Engineer: The target is a transcriptional regulator from Paenibacillaceae, possibly a single domain of it: MTVILKPGVLDNLRNDMKMNDQEFSEFIGVSRSQLWRAKLPAVDKRFSLGKDFIAKVLAAFPNRTFEDIFFLDKVSHVCDKEISA

The starting nanobody, numbered sequentially rather than by an antibody scheme: QVQLVETGGGLVQPGGSLRLSCAASGFTISDNLIGWARQVPGKGLEWVSYILEGGYIYYQDSVKGRFTISRDNAKSTVYLQMNSLKPEDTAVYYCATLYDDEYYGTARVSWGQGTQVTVSS

Here is the predicted structure of the unmutated complex.
């Protein structure tokens, strides 16, 4: 299963804290580039949502559950790459 | 290769205790989110507890104060001590970790085979 960011959740958290993207990325402990990449559509080649990013988000929002921010996708539509494996 | 093997499940009466163990191999458990998810009959998977690589520990509200997660990095083992068990805790418990997909750098979940916990009088 692949971990997917729920659409709009990070922007809502940032807005609730009244932060811009630079302040928000510093609060979480990630670069602005990592934050931007995580919000891209999963089919975009620049998309990246790695385990370290996920851990930093969960640590920064201890009152939010994993399921509040992320969900698990049983069907990975990066399927063209699975054939080459 | 990531491998997770759960043990310690069984049948217990309400109010009883069980300790689950997860033997992990193929990765350093302190570098990854690792913990326990459960599948209650007729429902989907839910996270019960996990330890982040930074040491932060999550517990689902329904188990706070009753369950304790711990890990032994030298033995590559994660434990779940379950006290004051209730019938609603009946589920298959899976040890699980996040790892990055080699080709895309995106996080995936790896699961063990699961261990059955049944709480019934």
């Amino acid at each position: 299963m692949t971990v997917i960011l729920k659409p709009g959740v990070l922007d809502n958290l940032r807005n609730d804290m009244k932060m811009n993207d630079q302040e928000f990325s510093e609060f979480i402990g990630v670069s602005r580039s990592q934050l931007w990449r995580a919000k891209l559509p999963a089919v975009d080649k620049r998309f990246s949502l790695g385990k370290d990013f996920i851990a930093k988000v969960l640590a920064a929002f201890p009152n939010r559950t994993f399921e509040d921010i992320f969900f698990l996708d049983k069907v990975s539509h990066v399927c063209d790459k699975e054939i080459s494996a | 290769q990531v491998q997770l093997v759960e043990t310690g499940g069984g049948l217990v009466q309400p109010g009883g205790s069980l300790r689950l163990s997860c033997a992990a191999s193929g990765f350093t458990i302190s570098d990854n989110l690792i913990g326990w998810a459960r599948q209650v009959p007729g429902k989907g998977l839910e996270w019960v507890s996990y330890i982040l690589e930074g040491g932060y520990i999550y517990y689902q509200d329904s188990v706070k104060g009753r369950f304790t997660i711990s890990r032994d990095n030298a033995k590559s083992t994660v434990y779940l001590q379950m006290n004051s068990l209730k019938p609603e805790d009946t589920a298959v418990y899976y040890c699980a970790t996040l790892y990055d997909d080699e080709y895309y750098g995106t996080a995936r979940v790896s699961w063990g085979q699961g261990t059955q916990v049944t709480v019934s009088s």

Analyst: Every structure and outcome here is a computed prediction, not a measurement.

Engineer: What does L52F+D100F do? The binder's L52, in CDR2, rests on target L58 and A59. Its D100, in CDR3, lies against target G50 and K51 and hydrogen-bonds to the K51 backbone.

Analyst: It is predicted to weaken binding greatly, leaving no reliable pose. Phenylalanine cannot make aspartate's hydrogen bond, and a ring at 52 may crowd the target helix, so either mutation could be responsible.

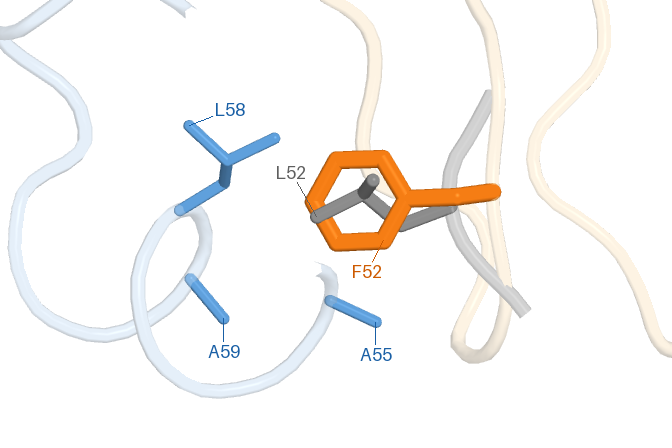
L52F beside target A55, L58 and A59, with the old side chain gray, the new one orange and target residues blue. The close-ups each come from a single predicted structure, whose polar contacts are dashed; some don't hold up in repeat predictions, and the text doesn't count them.

Engineer: And L33P+D100E? L33, in CDR1, only grazes target L58, while D100 has that bond to target K51.

Analyst: Computed binding falls steeply, and no clear docking emerges. Proline may distort the binder's backbone, or glutamate may be too long to keep the bond.

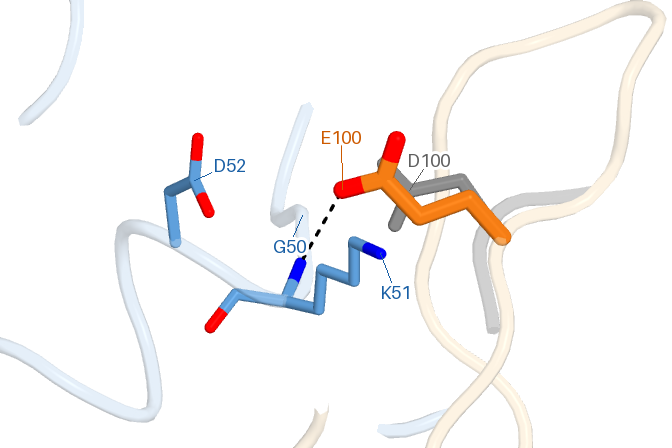
D100E near target G50, K51 and D52.

Engineer: What about L98I+R108P, both in CDR3? L98 contacts target I54, and R108 touches target M1 and hydrogen-bonds to T2.

Analyst: This variant is far less likely to bind, by the model, and its placement is uncertain. The binder's A107 and V109 pair backbone to backbone with the target, and a proline between them could disturb that pairing.

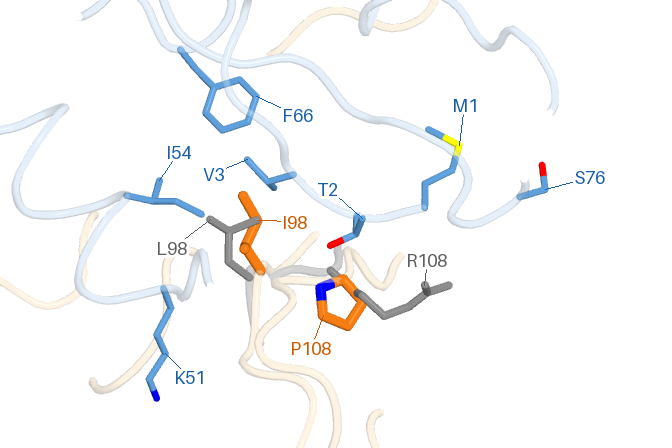
L98I+R108P with target M1, T2, V3 and I54.

Engineer: How does Y50F+L52M fare in CDR2? Y50 sits against target L58 and F66, and L52 against target L58 and A59.

Analyst: It is predicted to be strongly deleterious, with no dependable complex. Both changes are conservative, so the tyrosine hydroxyl, leucine's branched shape or both may matter.

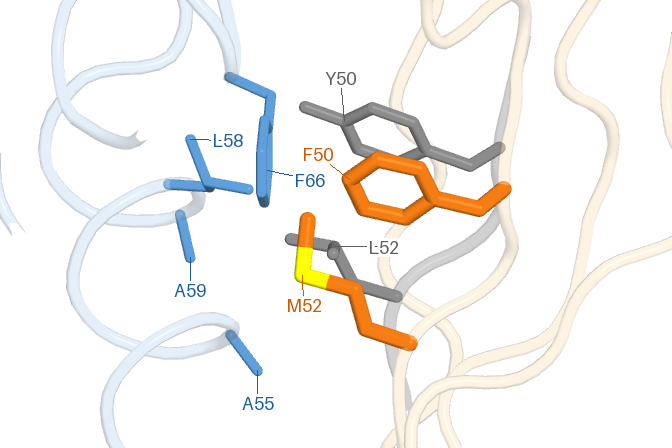
Y50F+L52M beside target A55, L58, A59 and F66.

Engineer: L52Y+R108L changes the leucine on target L58 and A59, and the arginine on target M1 and T2. What happens?

Analyst: Predicted binding drops sharply, and the model cannot settle on a pose. Another ring at 52 may be too bulky, and leucine at 108 has no side-chain hydrogen bond to offer.

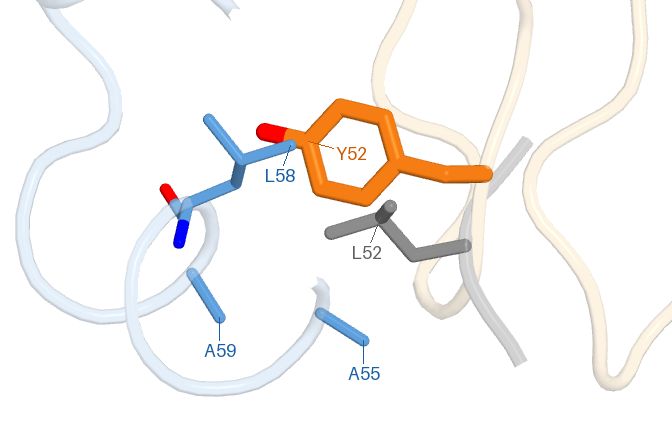
L52Y with target A55, L58 and A59.

Engineer: And Y50R+A107W? Y50 contacts target L58 and F66. A107 nestles against target V3, G50 and K51, with backbone bonds to V3 and L49.

Analyst: Binding is expected to be much weaker, and no credible pose appears. Tryptophan probably overfills alanine's space, while arginine would bring charge to a hydrophobic patch.

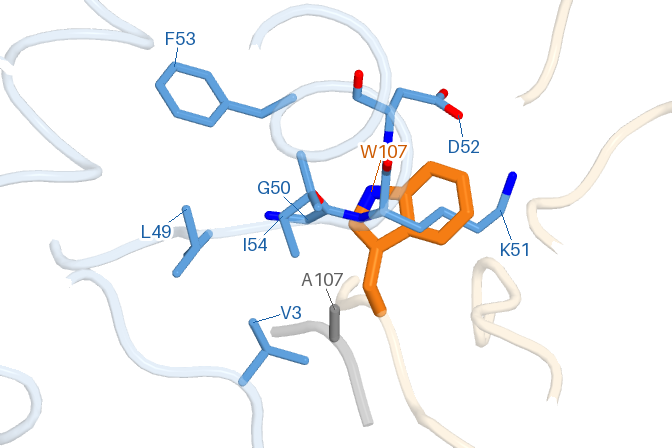
A107W laid onto the earlier pose, near target V3, L49, G50 and K51.

Engineer: What of L98Y+Y99R in CDR3? L98 rests on target I54, and Y99 just brushes target K51.

Analyst: Computed binding goes far down, so the starting design remains the current lead. There are no trustworthy contacts to read, but tyrosine may crowd target I54, and arginine may repel target K51.

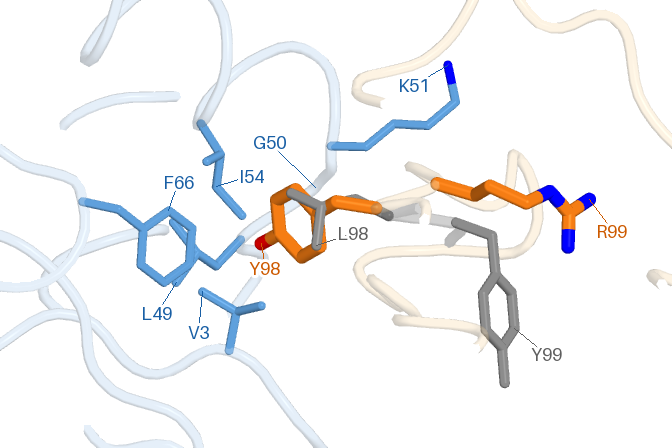
L98Y+Y99R laid onto the earlier pose, near target K51, I54 and F66.

Engineer: How about Y56Q+Y104L? Y56, in CDR2, touches target P62 and bonds to its backbone. Y104, in CDR3, hydrogen-bonds to the backbone of target V78.

Analyst: The pair is predicted to strengthen binding, and this variant becomes the current lead. Q56 contacts target A59 and bonds to its backbone, while L104 lies against target E82. The binder's A107 loses contact with target G50, and its R108 loses the bond to target T2. Glutamine may suit the end of the helix, though neither mutation is tested alone.

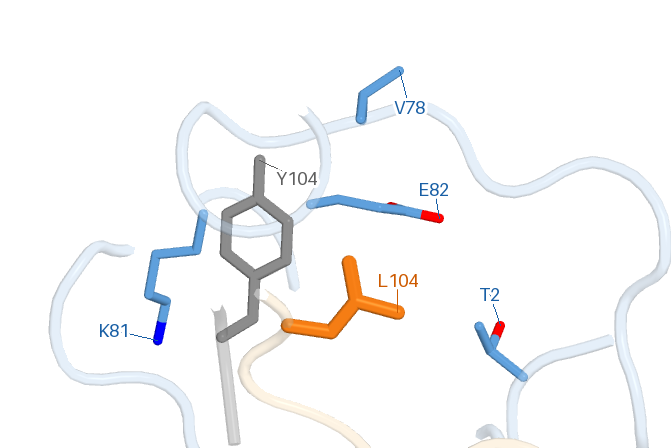
Y104L with target T2, V78, K81 and E82.

Engineer: On that background, what does L33F+L52V do? L33 skims target L58, and L52 spans target A55, L58 and A59.

Analyst: It is predicted to weaken binding, so neither mutation is kept. F33 reaches target F66, but V52 retains only target L58, which the binder's Y50 no longer touches. Valine may cover too little of the helix, a loss that new hydrogen bonds elsewhere apparently fail to offset.

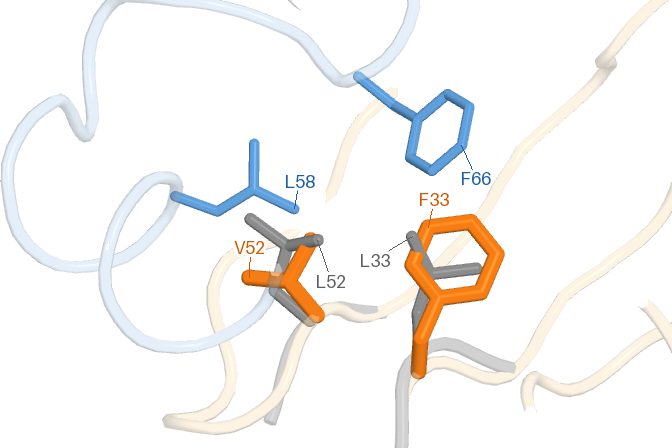
L33F+L52V near target L58 and F66, with the old binder laid onto the new pose.

Engineer: And L33T+R108K? L33 is marginally in contact with target L58, and R108 now leans on target T2.

Analyst: That is predicted to be neutral, and the current lead stays. T33 grazes target A55, and K108 touches target M1. The binder's G105 and T106 lose bonds to the target backbone, but its E53 and A107 gain packing, which may compensate.

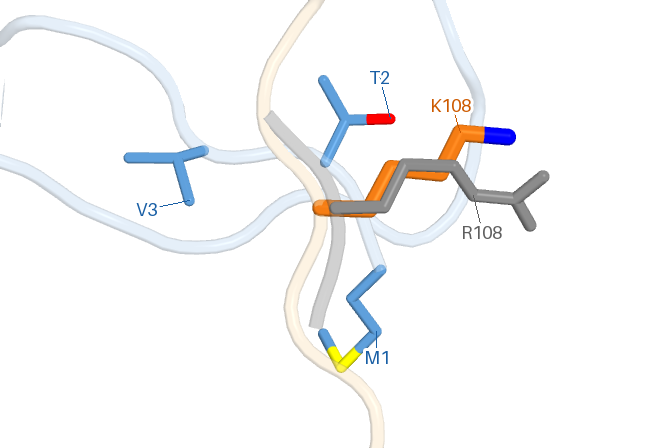
R108K beside target M1, T2 and V3.

Engineer: What about N32H+T106V? N32, in CDR1, touches target K51. T106, in CDR3, contacts target T2 and F47 and bonds to the backbone of V3 and L49.

Analyst: Computed binding goes up, and both mutations join the current lead. H32 and V106 keep the same packing partners. Threonine's bonds disappear, but the binder's G105 gains a backbone bond to target S48, and its A107 gains contact with target V3. Valine, similar in shape but nonpolar, may sit better against target F47, although histidine could also contribute.

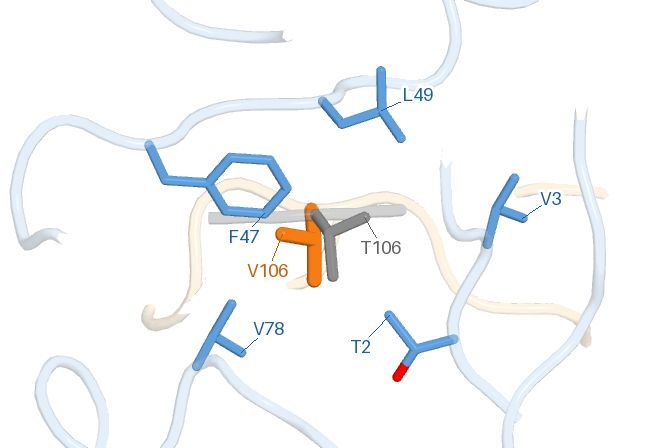
T106V with target T2, V3, F47 and L49.

Engineer: How does Q56P+Y58D do in CDR2? Q56 lies on target A59, and Y58 on target T65.

Analyst: The model makes it much less likely to bind. P56 shifts to target L58 and D58 stays on target T65, while target K51 loses its bonds to the binder's D31 and E53. Proline may reshape the loop, and aspartate lacks the ring's broad surface.

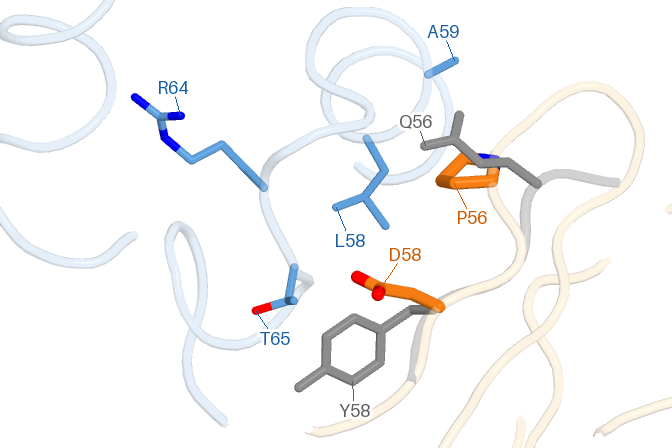
Q56P+Y58D near target L58, A59 and T65, with the old binder laid onto the new pose.

Engineer: And L52K+V106S? L52 covers target L58 and A59, and V106 meets target T2 and F47.

Analyst: A large loss of binding is predicted, with no convincing pose. Both mutations put polar groups at largely nonpolar contacts, which probably costs packing.

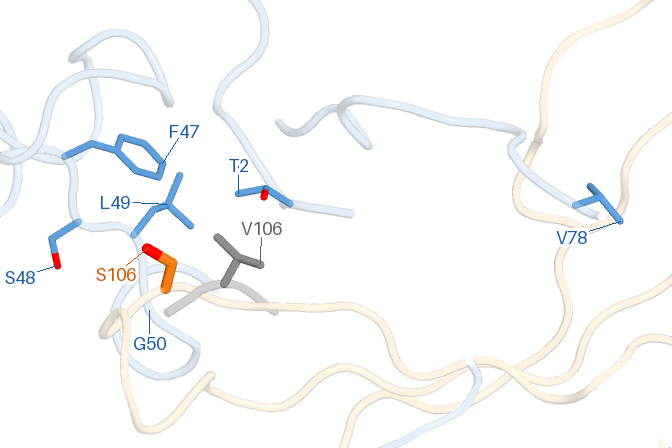
V106S near target T2, F47, S48 and L49.

Engineer: What happens with Y50N+Y58F? Y50 rests on target L58 and F66, and Y58 on target T65.

Analyst: Modelled binding is far weaker, so the current lead is unchanged. N50 makes no consistent contact, and F58 moves to target R64. Asparagine is probably too short and polar for the hydrophobic patch.

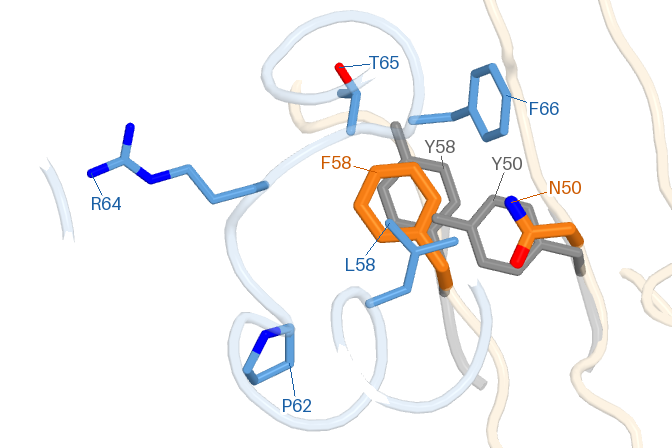
Y50N+Y58F with target L58, R64, T65 and F66.

Engineer: How about E53P+Y58W? E53, in CDR2, forms a salt bridge with target K51 and touches target A55 and the like-charged D52. Y58 contacts target T65.

Analyst: It is predicted to be beneficial, and both mutations enter the current lead. P53 keeps only target A55, and W58 stays on target T65. The binder's L52 regains target A55, and its Q56 bonds again to the backbone of target A59. Relief from charge repulsion may outweigh the lost salt bridge, or the larger ring may pack better.

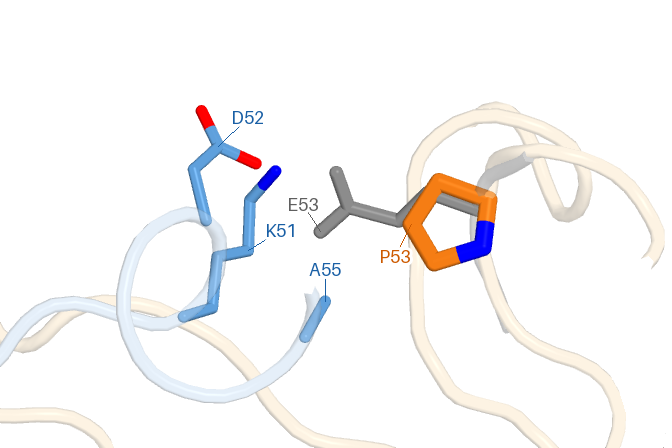
E53P beside target K51, D52 and A55.

Engineer: And Y50I+D100S? Y50 touches target L58, while D100 lies on target G50 and K51 and bonds to the K51 backbone.

Analyst: It is predicted to weaken binding severely and is not kept. The binder docks differently, with I50 on target F27 and S100 scarcely reaching target K56. The smaller side chains probably cannot hold the original pose.

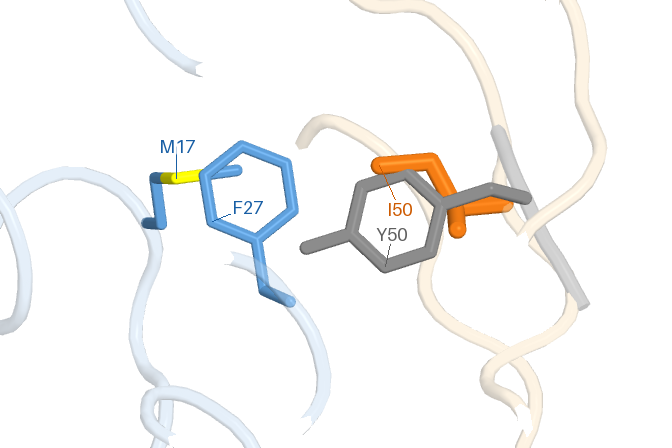
Y50I near target M17 and F27, with the old binder laid onto the new pose.

Engineer: Which design comes out best overall?

Analyst: The one carrying N32H+E53P+Y56Q+Y58W+Y104L+T106V. Its interface is confidently modelled, and its predicted binding is far better than the starting design's: QVQLVETGGGLVQPGGSLRLSCAASGFTISDHLIGWARQVPGKGLEWVSYILPGGQIWYQDSVKGRFTISRDNAKSTVYLQMNSLKPEDTAVYYCATLYDDEYLGVARVSWGQGTQVTVSS

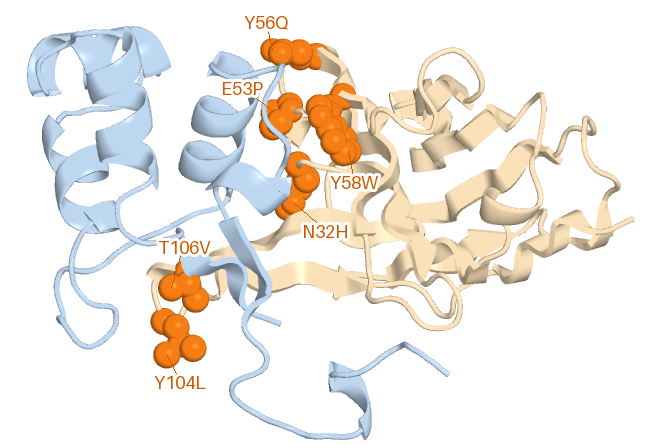
The final complex, with the target pale blue, the binder pale orange and the mutated side chains as orange spheres.

Engineer: What does this target want from a binder?

Analyst: The predictions favor a CDR3 that pairs its backbone with target M1, V3 and L49 through G105, A107 and V109, with a small side chain at 107 and valine at 106. Along the target helix from K51 to A59, they favor the binder's D100 for its hydrogen bond, and Y50, L52 and L98 for closely fitted hydrophobic packing. Every variant that changes one of those four is predicted to lose binding.

The predicted gains come around that core: histidine at 32, uncharged proline at 53, hydrogen-bonding glutamine at 56, a large aromatic at 58 and leucine at 104. The predictions disfavor rings, charge or a shorter side chain at 52, bulk at 107, and proline at 33, 56 or 108. Because all the mutations come in pairs, each preference at a single position remains an inference.